Biochemist: The target is the TY-Chap N-terminal domain-containing protein from Nocardia nova: MDEVVALVRRTLAATTGDGDDVAVLTAGAGFVQWLGYPDAVQIEITHPALAQRKSWWRRSSPPNPLREAKIAALTDLGFTQGPVNYGREISTTELDWDQIAAIIASVLDRVLDVRDADSISIETF

The starting antibody Fv, numbered sequentially along each chain, is: VH: DVQLQESGPSLVKPSQTLSLTCSVTGDSVTSDQWSWIRKFPGNRLEYMGYVLSDGKTFYNPSLKSRISITRDTSKNQYYLDLNSVTTEDTATYYCANLARNYWGQGTLVTVSA VL: DIVLTQSPATLSVTPGNSVSLSCRASQSISFLFHWYQQKSHESPRLLIKAVSRLASGIPSRFSGSGSGTDFTLSINSVETEDFGMYFCQQYSNQLYTFGGGTKLEIK

Predicted structure:
Amino acid sequence: MDEVVALVRRTLAATTGDGDDVAVLTAGAGFVQWLGYPDAVQIEITHPALAQRKSWWRRSSPPNPLREAKIAALTDLGFTQGPVNYGREISTTELDWDQIAAIIASVLDRVLDVRDADSISIETF
Amino acid sequence: DVQLQESGPSLVKPSQTLSLTCSVTGDSVTSDQWSWIRKFPGNRLEYMGYVLSDGKTFYNPSLKSRISITRDTSKNQYYLDLNSVTTEDTATYYCANLARNYWGQGTLVTVSA
Amino acid sequence: DIVLTQSPATLSVTPGNSVSLSCRASQSISFLFHWYQQKSHESPRLLIKAVSRLASGIPSRFSGSGSGTDFTLSINSVETEDFGMYFCQQYSNQLYTFGGGTKLEIK
């Protein structure tokens, strides 16, 4: 976890200044991505387990404990469903960069099931 | 300043393997991701695949059975191998780092008997 | 796979006029959407990143907008150096895809 937090913190630093301003962290079938600003970050998450399965005769899927657990983790971490992905926008007036990094690392752990930093592929641009 | 330069044959026969080299100066092939992209006659672009800083590769599914991207960190180069080519693989091939907006000049490879 | 469909295929314009180029995605995509310009005998050049952010060195007459499946590149008061190919590009599920391109040419 400390290595994942440190990796996220370095990636935030690289994408919230004068250089790059987009990051994509991929782990398995899921990803965390963000759009960086000098004083904020707009974070989005997706994982196949978040998808709803629909029956042809039902408007909503039956309960799925794995999906519900990941949604509960996202809700606990302050994320809400957006038009495409779950997301959260965080200002540095609300949380500092270390706290933001800890939140993103918690998403990687609890939603993307990341156990070590070597399992994360990082792209910035 | 970062520079990317493609090298390899300009003519390849059908059924052979197309092999290209991208030489990178001013940055390390172990930092960031490094891509191959091709432009067909008629100006259509196709993203072929990339290699990440940790050596993992990702390929366009349309090419997955035929493509290999590798690197040599001691030479600071990365490579494209495209097996079993046909005339439909005739294109200008670019090495690139899309995140940094670095592109090679492109090299035309013609697949012809 | 996500398919990006650009329209029109060719757009003829008199310099000084403004134009809009369309890119439609086969399913909703997020903000990892970019526009590239390619002039004859040149490598592609990043024009707009993340839907609406101008790349370094790109004139302010270029702008991008859109969300979901519909994206637009606008050029306000086209200049002669703007003629060439324009491609939209997206990234999702570890895969980059390009649109088929729009050729901007002099009327």

Structural biologist: Every structure and binding outcome here is a prediction from modeled complexes, not a measurement.

Biochemist: Do heavy-chain D54→N and light-chain Q94→G together weaken or strengthen predicted binding?

Structural biologist: They strengthen it, and this mutant becomes the template. Heavy-chain N54 still grazes target D118 and now brushes S119 too. Light-chain glycine gives up the glutamine's packing on target T26 and only skims target F31. Meanwhile, light-chain Y91 gains packing on target F31, and light-chain N93 a hydrogen bond to target T46. Removing a negative charge near D118 may help, as may a more flexible CDR-L3, but neither swap is tested alone.

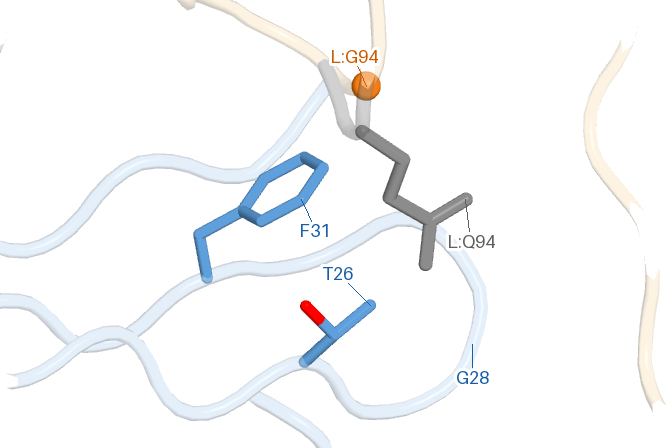
Light-chain Q94→G near target T26, G28 and F31, with the old side chain gray, the new one orange and target residues blue. In every panel, a dashed line is a polar contact in that particular model; some don't hold up in repeat predictions, and the text doesn't count them.

Biochemist: What is the expected outcome of heavy-chain L98→F?

Structural biologist: Probably diminished binding, so the template stays. Neither residue makes lasting contact with the target from this CDR-H3 position, but light-chain N93 loses its bond to target T46. Any effect of the larger ring is presumably indirect.

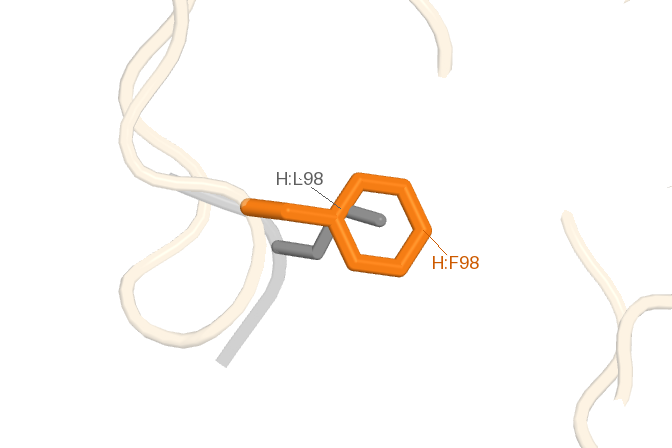
Heavy-chain L98→F, with no target residue close enough to show.

Biochemist: What's the predicted effect of light-chain L32→A?

Structural biologist: Negative, and strongly so. This CDR-L1 leucine rests against V24 and Q33 on the target's strands. With alanine, no reliable binding arrangement emerges, perhaps because a methyl group is too short to cover that surface.

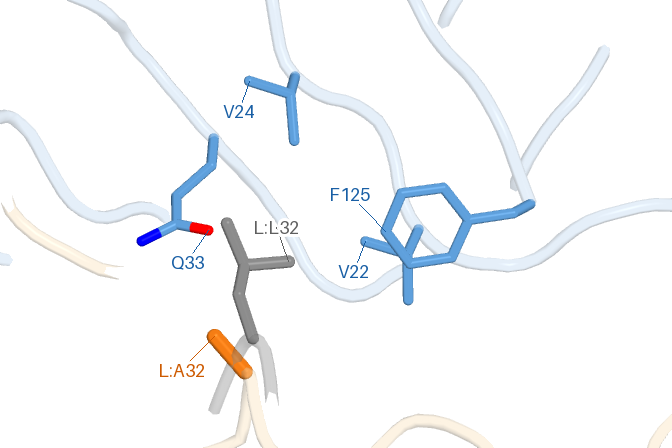
Light-chain L32→A beside target V22, V24, Q33 and F125.

Biochemist: With light-chain S30→L, would predicted binding suffer?

Structural biologist: Yes, severely. The CDR-L1 serine hydrogen-bonds to target E44 and nestles against V84, while the mutant cannot be placed with confidence. Leucine is bulkier and has no hydroxyl to offer the carboxylate; either could matter.

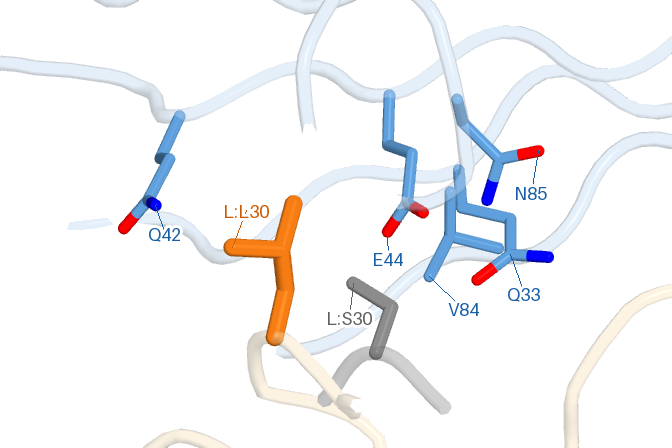
Light-chain S30→L near target Q33, E44 and V84.

Biochemist: True or false: the light-chain F31→N mutant and the template are predicted to bind about equally.

Structural biologist: False; the mutant is predicted to bind far worse. The phenylalanine, also in CDR-L1, lies across target Q33, W34, L35 and E44. A small, polar asparagine probably cannot replace that broad contact, and the modeled complex becomes uncertain.

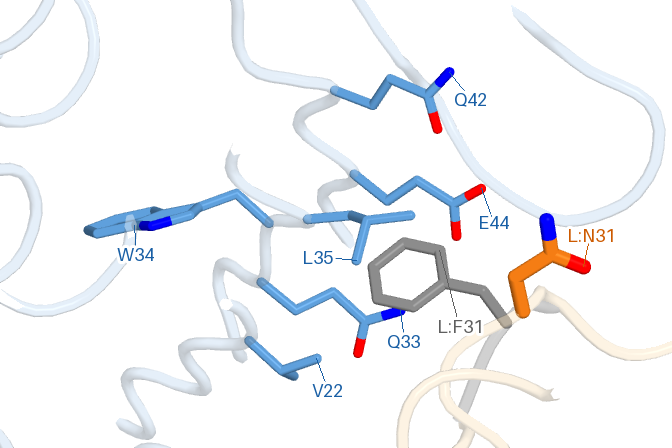
Light-chain F31→N against target Q33, W34, L35 and E44.

Biochemist: Does light-chain F31→Q weaken or strengthen the modeled association?

Structural biologist: It weakens it greatly, again leaving no dependable fit. Glutamine reaches farther than asparagine, but length alone does not seem to replace the ring's packing on the target's strands.

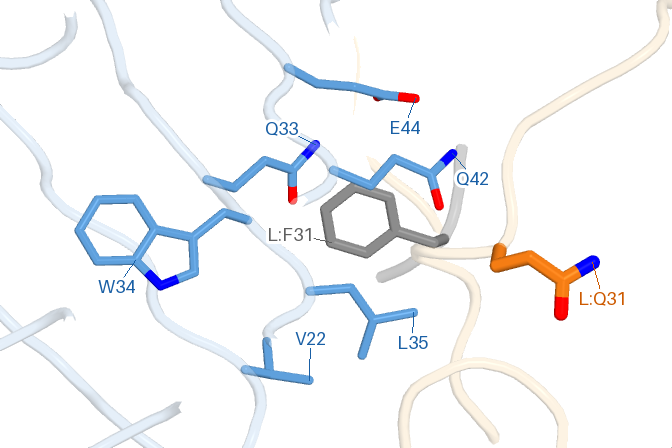
Light-chain F31→Q against target Q33, W34, L35 and E44.

Biochemist: What should we expect from heavy-chain S53→Y with light-chain R53→K?

Structural biologist: Probably much diminished binding. In CDR-H2, the serine only grazes target S121, whereas tyrosine hydrogen-bonds to the backbone of I120. In CDR-L2, lysine keeps the arginine's salt bridge to target D21 and its packing on D21 and L35, but drops the hydrogen bonds to Y37 and the backbones of D21 and G36. Light-chain S30 also loses target V84, and light-chain N93 loses T46. Arginine's branched tip can bond to more partners than lysine's amine, which may matter, though the tyrosine could share responsibility.

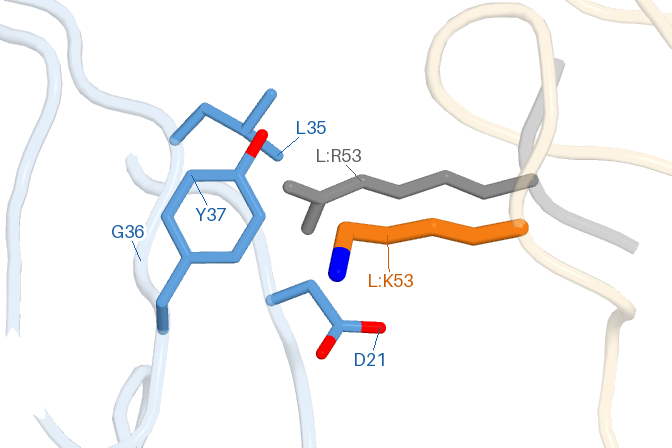
Light-chain R53→K beside target D21, L35, G36 and Y37.

Biochemist: What's the computed effect of light-chain L32→F plus light-chain R53→I?

Structural biologist: Negative, by a wide margin, with no trustworthy placement on the target. Phenylalanine may crowd target V24 and Q33, and isoleucine can form neither the arginine's salt bridge nor its side-chain hydrogen bonds. The two effects cannot be separated.

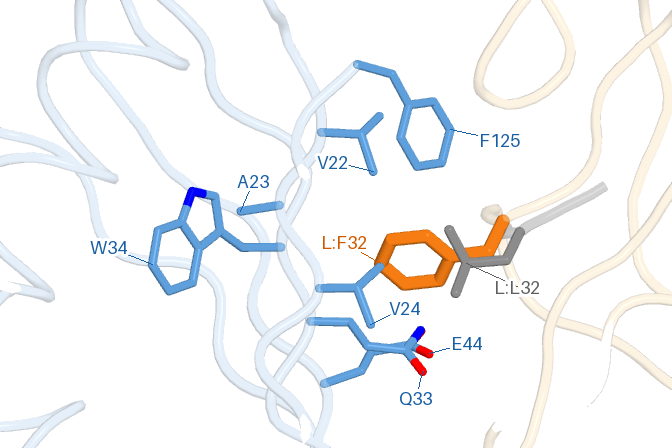
Light-chain L32→F near target V22, V24, Q33 and F125.

Biochemist: Would light-chain I29→Y hurt predicted binding?

Structural biologist: Yes, badly; the model finds no convincing complex. Isoleucine only brushes target V84, so its contacts hardly explain this. The position often supports CDR-L1 from within, and tyrosine might distort the loop.

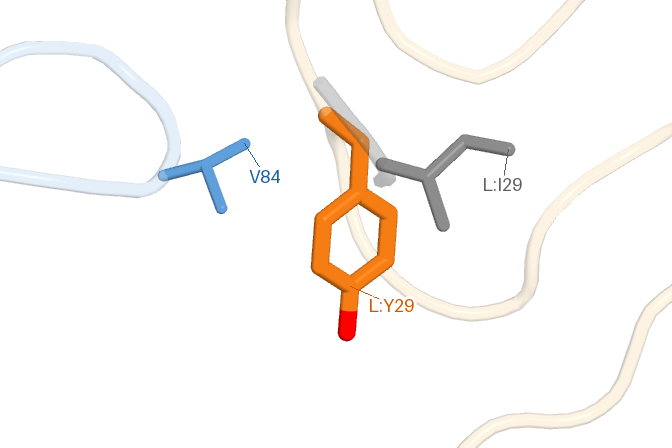
Light-chain I29→Y near target V84.

Biochemist: My claim is that light-chain L32→Y with light-chain G94→F leaves predicted binding about equal to the template's. True or false?

Structural biologist: False; it is predicted to be far worse, and the docking is unreliable. Tyrosine replaces the leucine on target V24 and Q33, while phenylalanine adds bulk where glycine just skims target F31. Either ring might be too large.

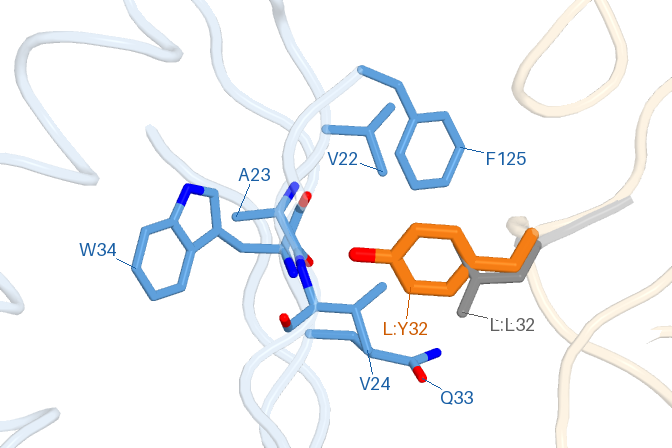
Light-chain L32→Y, overlaid on the template's pose, near target V22, V24, Q33 and F125.

Biochemist: Does light-chain F31→L weaken or strengthen computed binding?

Structural biologist: It weakens it sharply, with no well-defined complex. Leucine is hydrophobic too, so the target's patch from Q33 to L35 and E44 seems to need the ring's size or flatness as well.

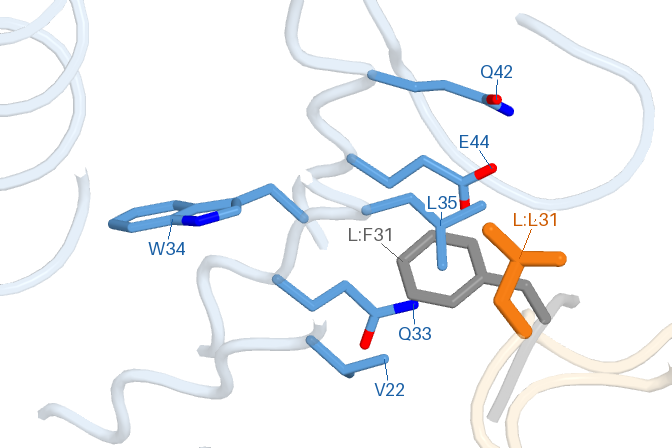
Light-chain F31→L, overlaid on the template's pose, against target Q33, W34, L35 and E44.

Biochemist: What is the expected outcome of light-chain Y96→H?

Structural biologist: Probably improved binding, and this becomes the template. The CDR-L3 tyrosine hydrogen-bonds to target E123 in the starting design, but only grazes it in the outgoing template. The smaller histidine makes no persistent target contact, and light-chain R53 loses its bond to the backbone of target G36. The contacts don't account for the gain.

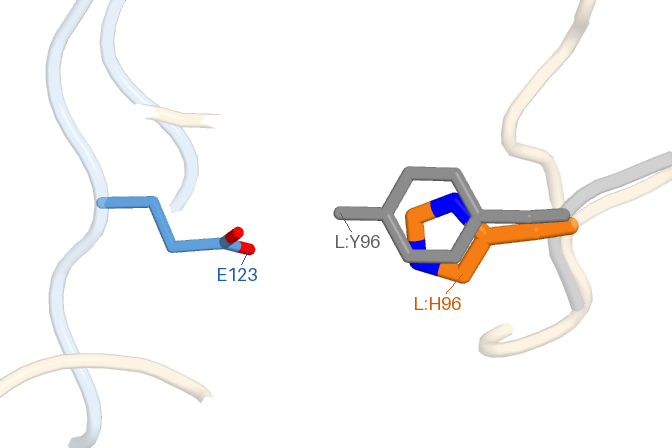
Light-chain Y96→H near target E123.

Biochemist: How does light-chain S30→Y affect predicted binding?

Structural biologist: Negatively, and heavily. Tyrosine has a hydroxyl, but carries it much farther out than serine, and no credible complex forms. Since leucine fares similarly, the space by target E44 and V84 probably suits a small residue.

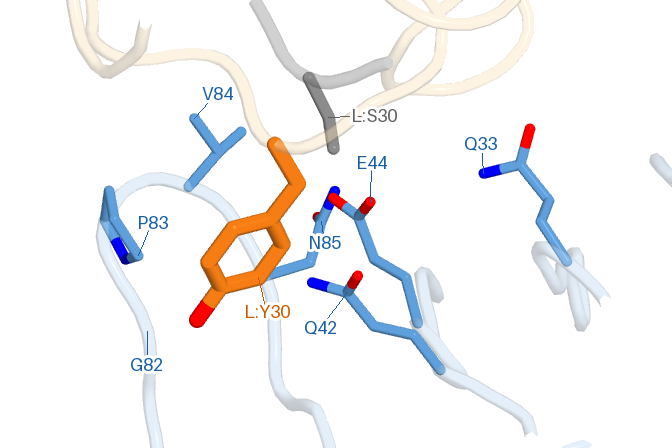
Light-chain S30→Y near target Q33, E44 and V84.

Biochemist: With light-chain Y91→F, would modeled binding suffer?

Structural biologist: No, it is predicted to improve, making this the new template. The CDR-L3 tyrosine leans on target V24, whereas phenylalanine leans on target F31. Light-chain R53 regains its bond to the backbone of target G36, although heavy-chain N54 loses one to the backbone of target S119, and light-chain N93 one to target T46. The tyrosine no longer has its starting hydrogen bond to target E123, so shedding the hydroxyl may cost little and suit these nonpolar neighbors.

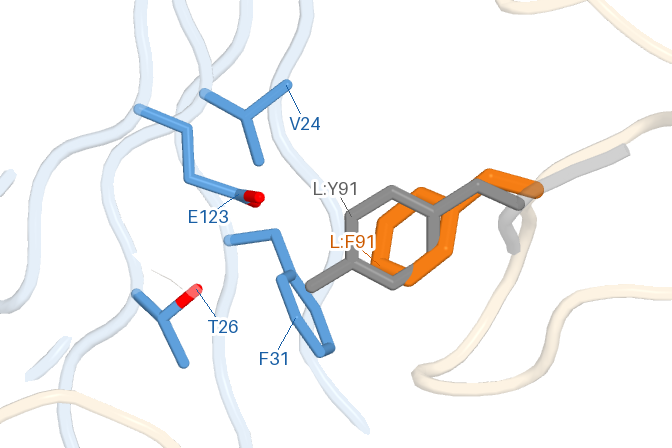
Light-chain Y91→F among target V24, T26, F31 and E123.

Biochemist: True or false: light-chain F31→I and the template have about equal predicted binding.

Structural biologist: False; the mutant is predicted to bind far worse and is set aside. The ring's packing on target Q33, W34, L35 and E44 gives way to glancing contacts with Q33, L35, Q42 and E44. Light-chain F91 picks up target V24, but light-chain S30 loses E44 and V84, and light-chain R53 loses its bond to the D21 backbone. The ring may therefore also help seat its neighbors.

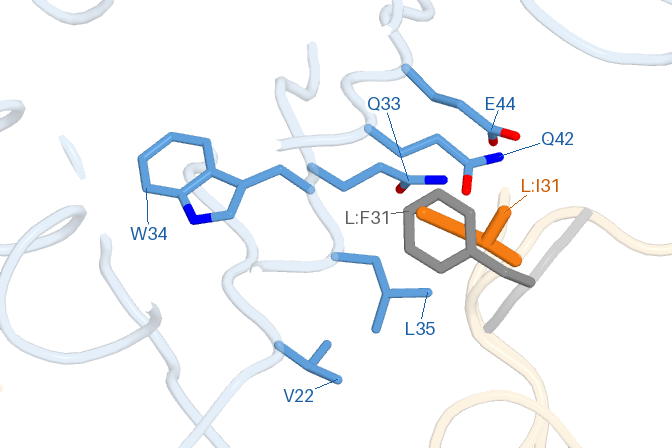
Light-chain F31→I against target Q33, W34, L35, Q42 and E44.

Biochemist: Which design comes out best overall?

Structural biologist: The one carrying heavy-chain D54→N and light-chain Q94→G, Y96→H and Y91→F. Its interface is modeled confidently, and it is predicted to bind far better than the start: VH: DVQLQESGPSLVKPSQTLSLTCSVTGDSVTSDQWSWIRKFPGNRLEYMGYVLSNGKTFYNPSLKSRISITRDTSKNQYYLDLNSVTTEDTATYYCANLARNYWGQGTLVTVSA VL: DIVLTQSPATLSVTPGNSVSLSCRASQSISFLFHWYQQKSHESPRLLIKAVSRLASGIPSRFSGSGSGTDFTLSINSVETEDFGMYFCQQFSNGLHTFGGGTKLEIK

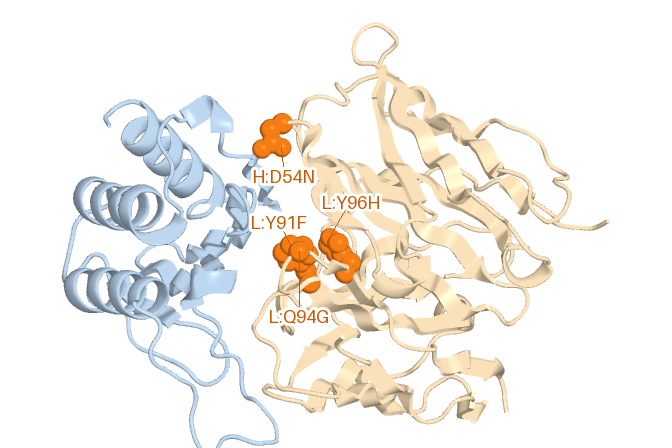
The whole final complex, with the target pale blue, the binder pale orange and side chains that differ from the start as orange spheres.

Biochemist: So what does this target want from a binder?

Structural biologist: The predictions favor a closely fitted CDR-L1 on the target's strands: small, polar light-chain S30 at target E44, aromatic light-chain F31 across Q33 to L35, and medium-sized, hydrophobic light-chain L32 on V24 and Q33. They also favor a nonpolar ring at light-chain 91 against target F31, and histidine over tyrosine at light-chain 96.

Positive charges meet the target's acids, with light-chain R53 and K49 at D21 and heavy-chain R100 at D20. R53 adds several hydrogen bonds, though it is only ever swapped alongside another residue. Heavy-chain Q33 and S53 hydrogen-bond to target E123 and S121, while heavy-chain A99 and light-chain H34 cover F125. Heavy-chain D32 sits near the like-charged target E123, a possible but untested liability.

The predictions argue against losing the ring at light-chain 31, shrinking light-chain 32, or adding bulk at light-chain 29, light-chain 30 or heavy-chain 98.